The target is a DUF3592 domain-containing protein from Sphingomonadales.

Target sequence: MMKLSKAWMPAFALAIGAVAAPAVAHHSFAMFDRSEEKTITGVVGKFAWTNPHVMIDMSVKDKQGNSARYRIESASVNILMREGWRVGAIKSGDRITVVYNPLKDGRRGGLLVKVRLADGTVLNG

Starting antibody Fv, with heavy chain (HC) and light chain (LC) each numbered sequentially: VH: QVQLVQSGAEVKKPGSSVKVSCKASGGSFNSYGISWVRQAPGQGLEWMGRIIPSRDRINYAQKFQGRVTITADKSTSTAYMELSSLRSEDTAVYYCARYDVDGSSSDNYFDYWGQGTLVTVSS VL: DIQMTQSPSSVSASVGDRVTITCRASQGIEENLAWYQQTPGKAPKLLIYAASTLYSGVPSRFSGSGSGTDFTLTISSLQPEDFATYYCQQHFYVPFTFGPGTKVDIK

Predicted starting complex, target first:
């Protein structure tokens, strides 16, 4: 990327239009459909409280009773703490409801918008 | 048998504060969530906030954020709601209501209510 | 916050009538809906929780149904003690908002 085919190829600022990705494990929102919100309720398998993105892995039953795994990406630890999250806010085995922006490619998961804990508490992403 | 007994009626001036108590008996206070709900004369029910003492969880309705403080004393099985900067529109009956945090799923419904405390705010 | 609405706001009915009250949530709450009865001067009493689960000691003439956003309370044969105001309440998301109430009056 650091190639200079267009004046300063904007470093992966997808806001300019047609673009791109690199350095690695990326933080680009381009893979999420930010115009759509979906809601799932299920049981947390793993809550990864780590940088650069806090991650929620959860199991969700479909209408036929089959379990499907979802991977929900969130912000960094520092950002979530400023939003009121604390370590241990979500634990393995918790039943939660998640609102998320889905992945454009149809994989199960997306970008966290908010989570509801079993006691009704809402944490914003 | 679970019972919730609230403190008595109060008459307050605008700009002052009121603190209403709610003493629980029966059951285990550690299994209680306590909500505060008010009802102005001739009006409906309005949820103000809640405390879950065993989890150190407190939430307030946005309308009351900054004016309401909800606390609990486990040693006396008593919850408190304090509302500050009182105005005439705060005249209402204030209820405490509990739900069982160790109960069934979606355990945030109110199975026991206090008798209500009338707070009148007048100049 | 989830807005709750109820319909009708009031109904006049006679003993023995079937009364149906509806409640609507502005967002999906699954089955997390409670119904309360309140007579003048008294605290509300729980009738139904989880949309359709009858609370202990509540007469079987009360029933609830619905999920998602649309819910119904039915009193199959109205009794004299049922003249009261009925409130729905969502118990899924904080703040746990109430509907505006439905007054059931004697005709």
């Amino acid at each position: 990327m650091m190639k200079l085919s267009k004046a300063w190829m904007p470093a992966f600022a997808l806001a300019i239009g047609a673009v791109a990705a690199p350095a690695v494990a990326h933080h680009s929102f381009a893979m999420f459909d930010r115009s759509e919100e979906k809601t799932i309720t299920g049981v947390v398998g793993k809550f990864a409280w780590t940088n650069p993105h806090v991650m929620i892995d959860m199991s969700v039953k479909d209408k036929q009773g089959n379990s499907a795994r979802y991977r929900i990406e969130s912000a960094s630890v520092n950002i979530l703490m400023r939003e009121g999250w604390r370590v241990g806010a979500i634990k393995s085995g918790d039943r939660i409801t998640v609102v998320y922006n889905p992945l454009k490619d149809g994989r199960r998961g997306g970008l966290l918008v908010k989570v509801r804990l079993a006691d009704g508490t809402v944490l914003n992403g | 048998q679970v019972q919730l007994v609230q403190s008595g009626a109060e008459v307050k001036k605008p700009g002052s504060s009121v603190k209403v108590s709610c003493k629980a008996s029966g059951g285990s206070f550690n299994s209680y969530g306590i909500s505060w709900v008010r009802q102005a004369p001739g009006q409906g029910l309005e949820w103000m906030g809640r405390i879950i003492p065993s989890r150190d969880r407190i939430n307030y309705a946005q309308k009351f954020q900054g004016r309401v403080t909800i606390t609990a004393d486990k040693s006396t099985s008593t919850a408190y709601m304090e509302l500050s900067s009182l105005r005439s529109e705060d005249t209402a009956v204030y209820y405490c209501a509990r739900y069982d945090v160790d109960g069934s799923s979606s355990d945030n419904y109110f199975d026991y209510w206090g008798q209500g405390t009338l707070v009148t705010v007048s100049s | 916050d989830i807005q709750m609405t109820q319909s009708p706001s009031s109904v006049s009915a006679s003993v023995g009538d079937r009364v149906t009250i509806t409640c609507r949530a502005s967002q999906g709450i699954e089955e997390n809906l409670a119904w309360y009865q309140q007579t003048p001067g008294k605290a509300p009493k729980l009738l139904i929780y989880a949309a359709s689960t009858l609370y202990s000691g509540v007469p079987s003439r009360f029933s609830g149904s619905g999920s998602g956003t649309d819910f119904t309370l039915t009193i199959s044969s109205l009794q004299p003690e049922d003249f009261a105001t009925y409130y729905c309440q969502q118990h899924f998301y904080v703040p746990f908002t109430f509907g505006p109430g439905t007054k059931v009056d004697i005709k």

All structures and binding effects here are computed, not measured, and may be mistaken.

The first variant, HC R55->K/LC F92->R, is strongly disfavored by the calculation relative to the starting design, our initial reference. Originally, HC R55 forms a salt bridge with target D119, while LC F92 rests against target T97 and R116. The variant has no reliable pose. An arginine beside target R116 may be repelled, but the effects of the mutations cannot be separated.

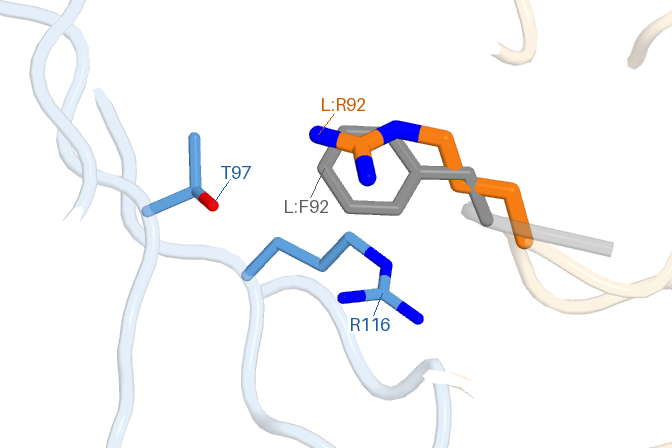
LC F92->R beside target T97 and R116, with the old side chain gray, the new one orange and target residues blue. Throughout, dashed lines are the polar contacts of just the one model drawn; the description keeps to bonds found in a majority of the models.

LC V94->L is also strongly disfavored. The valine lies against target G120, and their backbones share a hydrogen bond. With leucine, the antibody cannot be placed with confidence, suggesting that this close approach leaves little room for a longer side chain.

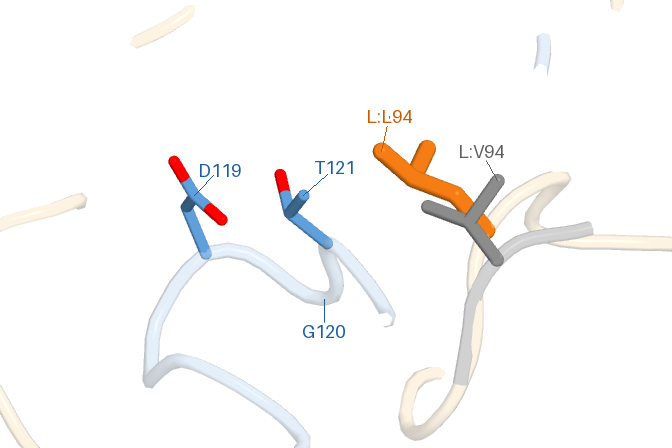
LC V94->L with target D119, G120 and T121.

The calculation favors HC D102->S/LC Y93->E, which becomes the reference. HC position 102 makes no lasting contact before or after. Where LC Y93 simply leaned on target R116, glutamate forms salt bridges with target K114 and R116 and lies against R116 and V122. Charge complementarity is a likely explanation, although neither mutation is tested alone.

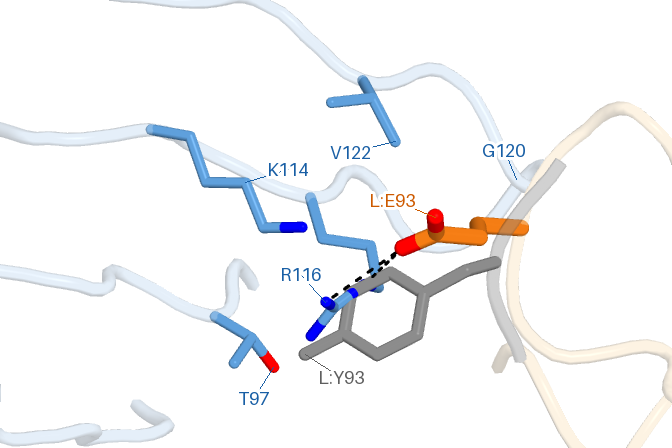
LC Y93->E among target T97, K114, R116, G120 and V122.

HC R55->N/HC S104->L is disfavored. Neutral asparagine cannot reproduce the salt bridge from HC R55 to target D119, and leucine adds bulk where serine only grazed target A118. Either could matter, and no dependable pose emerges to distinguish them.

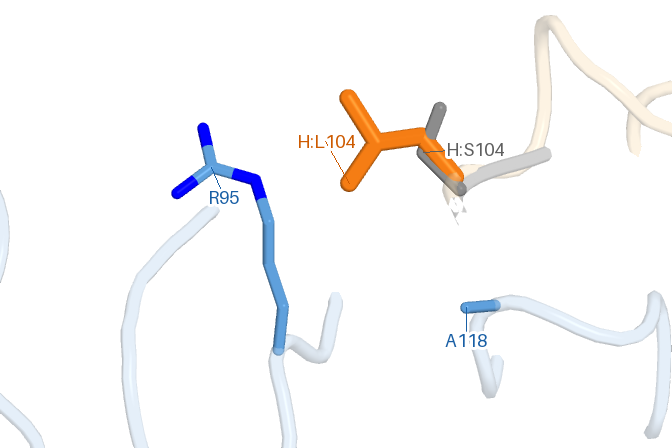
HC S104->L near target R95 and A118.

HC G103->S/LC F92->Y is favored and is carried forward. HC position 103 gives up a faint contact with target A118. LC Y92 preserves the aromatic contact with target R116 and makes a backbone hydrogen bond to it, as phenylalanine did in the starting design. Meanwhile, HC S106 gains hydrogen bonds to target R116 and the A118 backbone, so the pair may help by settling the HC CDR3 loop.

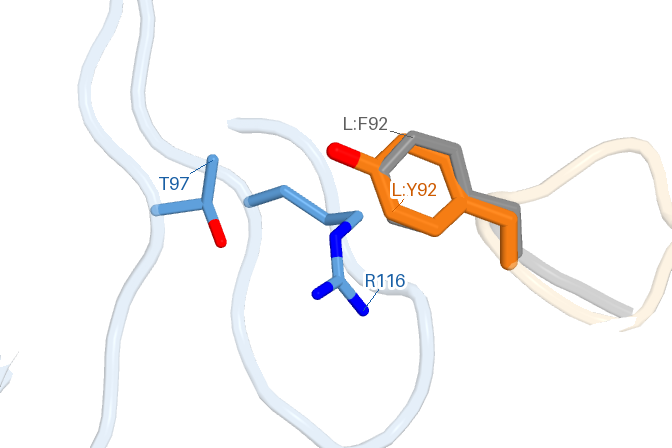
LC F92->Y next to target T97 and R116.

The calculation disfavors HC N30->D/HC S106->P. Neither residue at HC position 30 steadily engages the target. Proline rests against target A118 and D119 but lacks the serine's hydrogen bonds to R116 and A118, a plausible cost of having no hydrogen-bond donor.

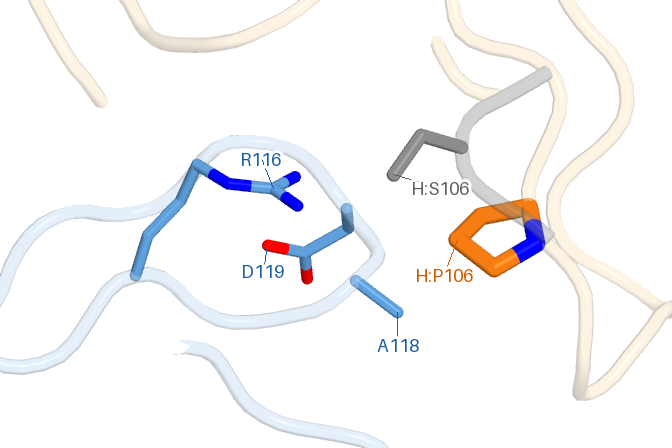
HC S106->P with target R116, A118 and D119.

HC R57->S/LC Y92->E is likewise disfavored. LC E92 forms a salt bridge with target R116 in place of the backbone hydrogen bond. However, HC S57 only brushes target T121, whereas arginine lay against it and paired with D119. HC R50 also loses its salt bridge to target D119, and HC S106 its hydrogen bonds. New charge pairing with R116, from LC E93 as well, apparently cannot offset these losses.

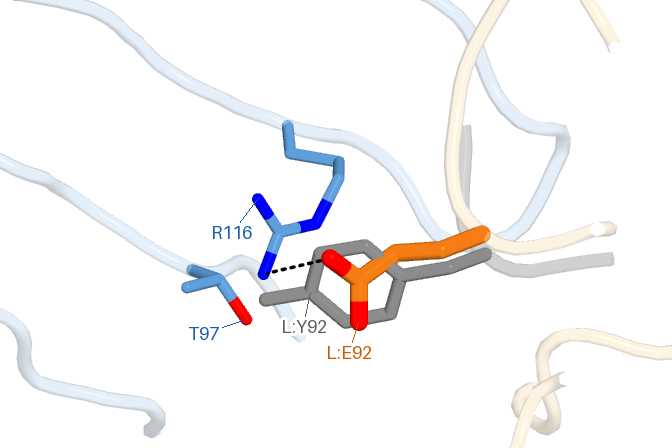
LC Y92->E beside target T97 and R116.

HC F29->L/LC T53->S is neither favored nor disfavored, so the reference stands. Neither position holds a steady target contact before or after, consistent with the neutral result.

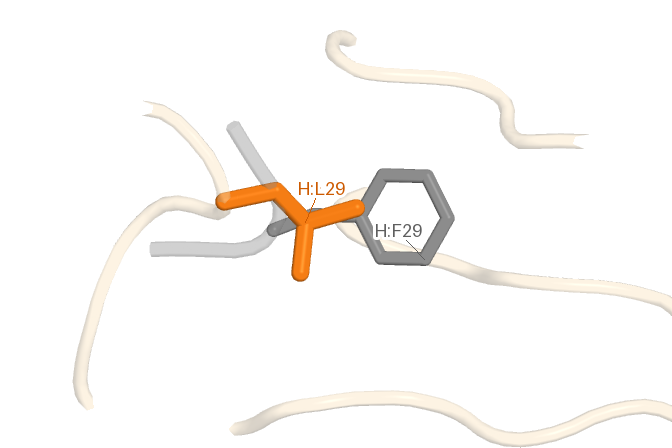
HC F29->L, with no target residue near enough to draw.

With HC I52->W/LC Y92->D, the design is strongly disfavored. In the reference, HC I52 sits against target D119 and LC Y92 against target R116; the variant has no trustworthy pose. Tryptophan may crowd the site, and the short aspartate may fail to replace the aromatic surface.

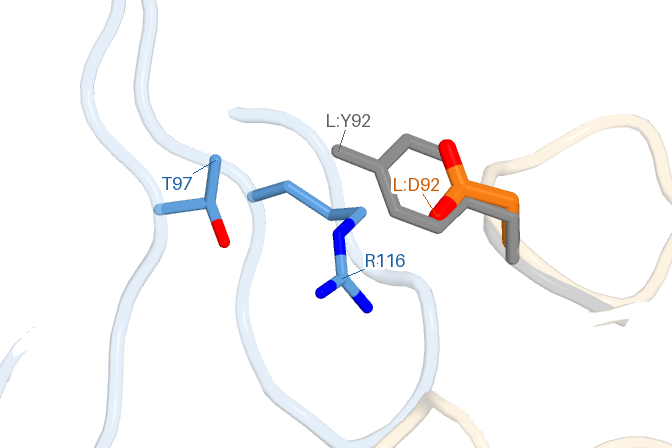
LC Y92->D, overlaid on the earlier design's pose, with target T97 and R116.

The calculation strongly disfavors HC S106->V/LC F96->H. Valine loses the serine's hydrogen bonds, and histidine only skims target D119 and G120, where phenylalanine packed against G120. The hydrogen bond from HC N108 to target A118 and the salt bridge from LC E93 to target K114 also disappear. Both polar and nonpolar losses probably contribute.

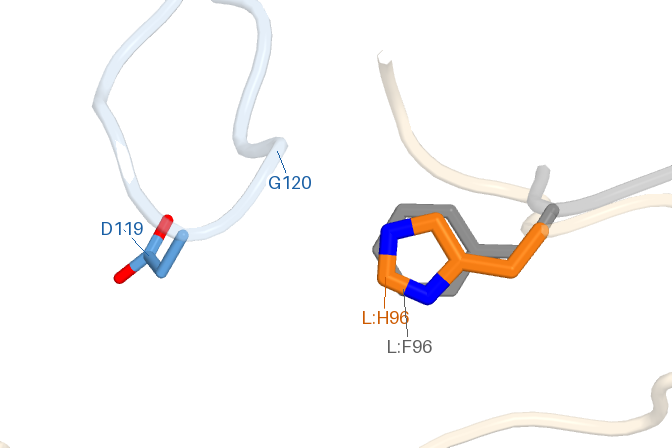
LC F96->H near target D119 and G120.

HC R50->Y/HC S105->V is strongly disfavored too. Tyrosine still hydrogen-bonds to target D119 and T121, but cannot supply the arginine's salt bridge. HC position 105 loses its light contact with target A118, and HC S106 its bond to target R116, while HC N59 gains one to target T121. Neutral hydrogen bonds may be a poor substitute for charge here, though the valine could share the blame.

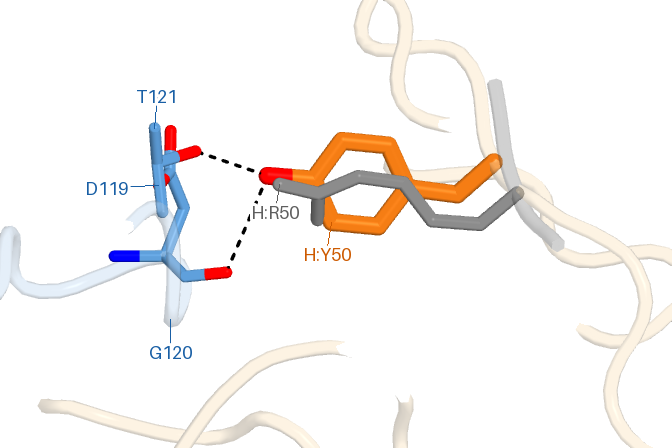
HC R50->Y with target D119, G120 and T121.

HC R55->K/HC R57->W comes out about level with the reference and is not kept. Lysine maintains the salt bridge to target D119, while HC positions 50 and 57 lose theirs. Tryptophan spreads across target R86, A89, T121 and L123, and HC K55 and D56 gain backbone hydrogen bonds to R86. These new contacts seem to balance the lost charge pairing. That lysine is tolerated here hints that LC F92->R was the larger problem in the first variant.

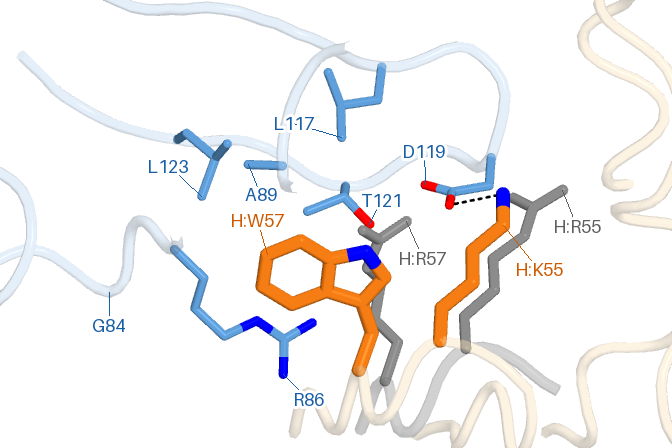
HC R55->K/HC R57->W amid target residues including R86, A89, D119, T121 and L123.

The calculation is essentially indifferent to HC S105->T, and serine stays. Both residues merely graze target A118, so the extra methyl group appears to add little. HC R57 stops packing against target D119 without evident cost.

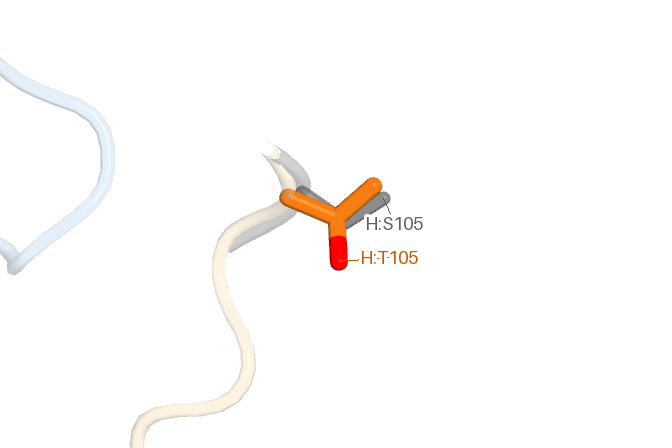
HC S105->T, with no target residue within drawing range.

HC S104->T is favored and joins the reference. Serine lightly touched target R95 and A118; threonine does the same and also brushes G93. Next door, HC S103 gains a backbone-to-backbone hydrogen bond with target R95, although HC R57 loses its packing against target D119 and LC E93 its salt bridge to target K114. The branched threonine may steer the loop toward a shape that permits the new bond.

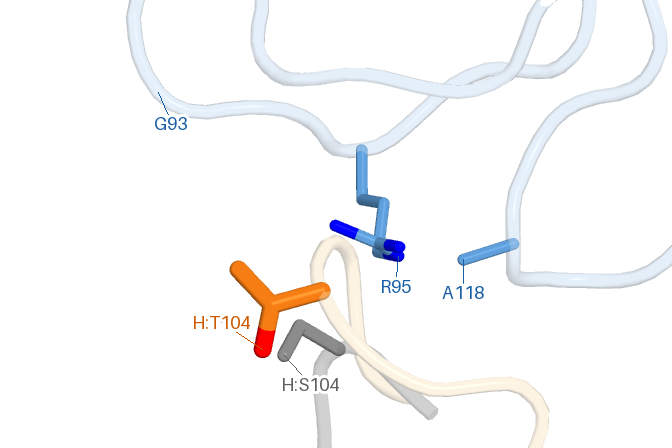
HC S104->T beside target G93, R95 and A118.

HC S105->T/HC S106->P is strongly disfavored. HC T105 makes only glancing contact with target R95 and A118, while proline again trades hydrogen bonds for packing against A118 and D119. The bond from HC S103 to target R95 vanishes, though the contacts lost in the previous step return. Since HC S105->T was neutral on its own earlier, proline is the likelier cause.

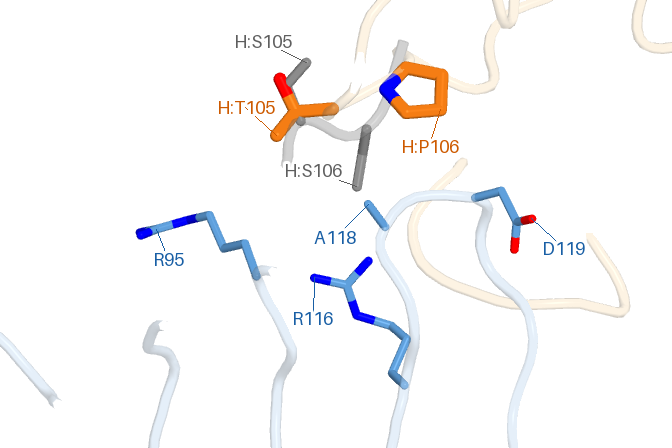
HC S105->T/HC S106->P with target R95, R116, A118 and D119.

HC D100->Y/HC S105->T makes no appreciable difference and is left behind. HC position 100 has no persistent contact with either side chain, and HC position 105 still only grazes target A118.

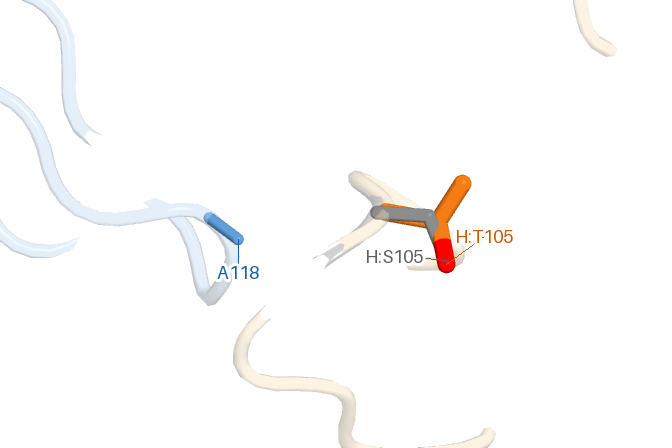
HC S105->T near target A118.

The best design overall carries HC D102->S/HC G103->S/HC S104->T/LC F92->Y/LC Y93->E. The calculation strongly favors it over the start and models its interface with confidence.

Final sequence: VH: QVQLVQSGAEVKKPGSSVKVSCKASGGSFNSYGISWVRQAPGQGLEWMGRIIPSRDRINYAQKFQGRVTITADKSTSTAYMELSSLRSEDTAVYYCARYDVSSTSSDNYFDYWGQGTLVTVSS VL: DIQMTQSPSSVSASVGDRVTITCRASQGIEENLAWYQQTPGKAPKLLIYAASTLYSGVPSRFSGSGSGTDFTLTISSLQPEDFATYYCQQHYEVPFTFGPGTKVDIK

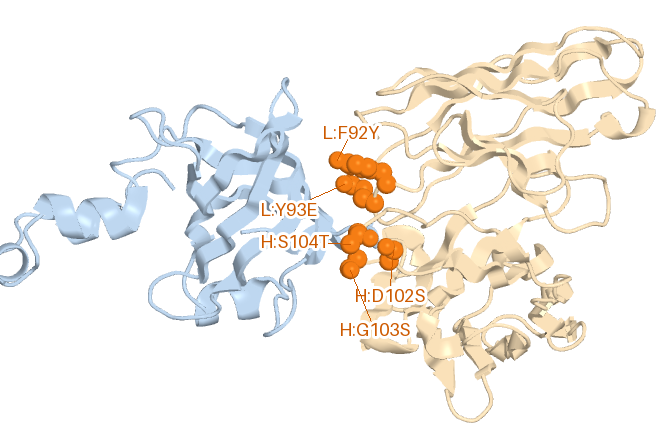
The final complex, with the target pale blue, the binder pale orange and side chains that differ from the start as orange spheres.

The predictions favor a binder that surrounds the target stretch from R116 to V122. Target D119 calls for positive partners, supplied by HC R50, R55 and R57, with HC I52 and N108 packed alongside. Lysine at HC 55 combined with tryptophan at HC 57 is a comparable alternative. Target G120, which has no side chain, suits the close nonpolar fit of LC V94 and F96. Around target R116, the preferred arrangement is an aromatic residue at LC 92, a hydrogen-bonding serine at HC 106 and glutamate at LC 93, although that glutamate retains only packing contacts in the final model. Threonine is preferred at HC 104, probably because it helps the neighboring backbone meet target R95.

The predictions argue against lengthening LC V94 to leucine. On the less direct evidence of paired mutations, they also discourage charged residues at LC 92, proline or valine at HC 106, tryptophan at HC 52, histidine at LC 96, and removing positive charge around target D119 without substantial new contacts in return.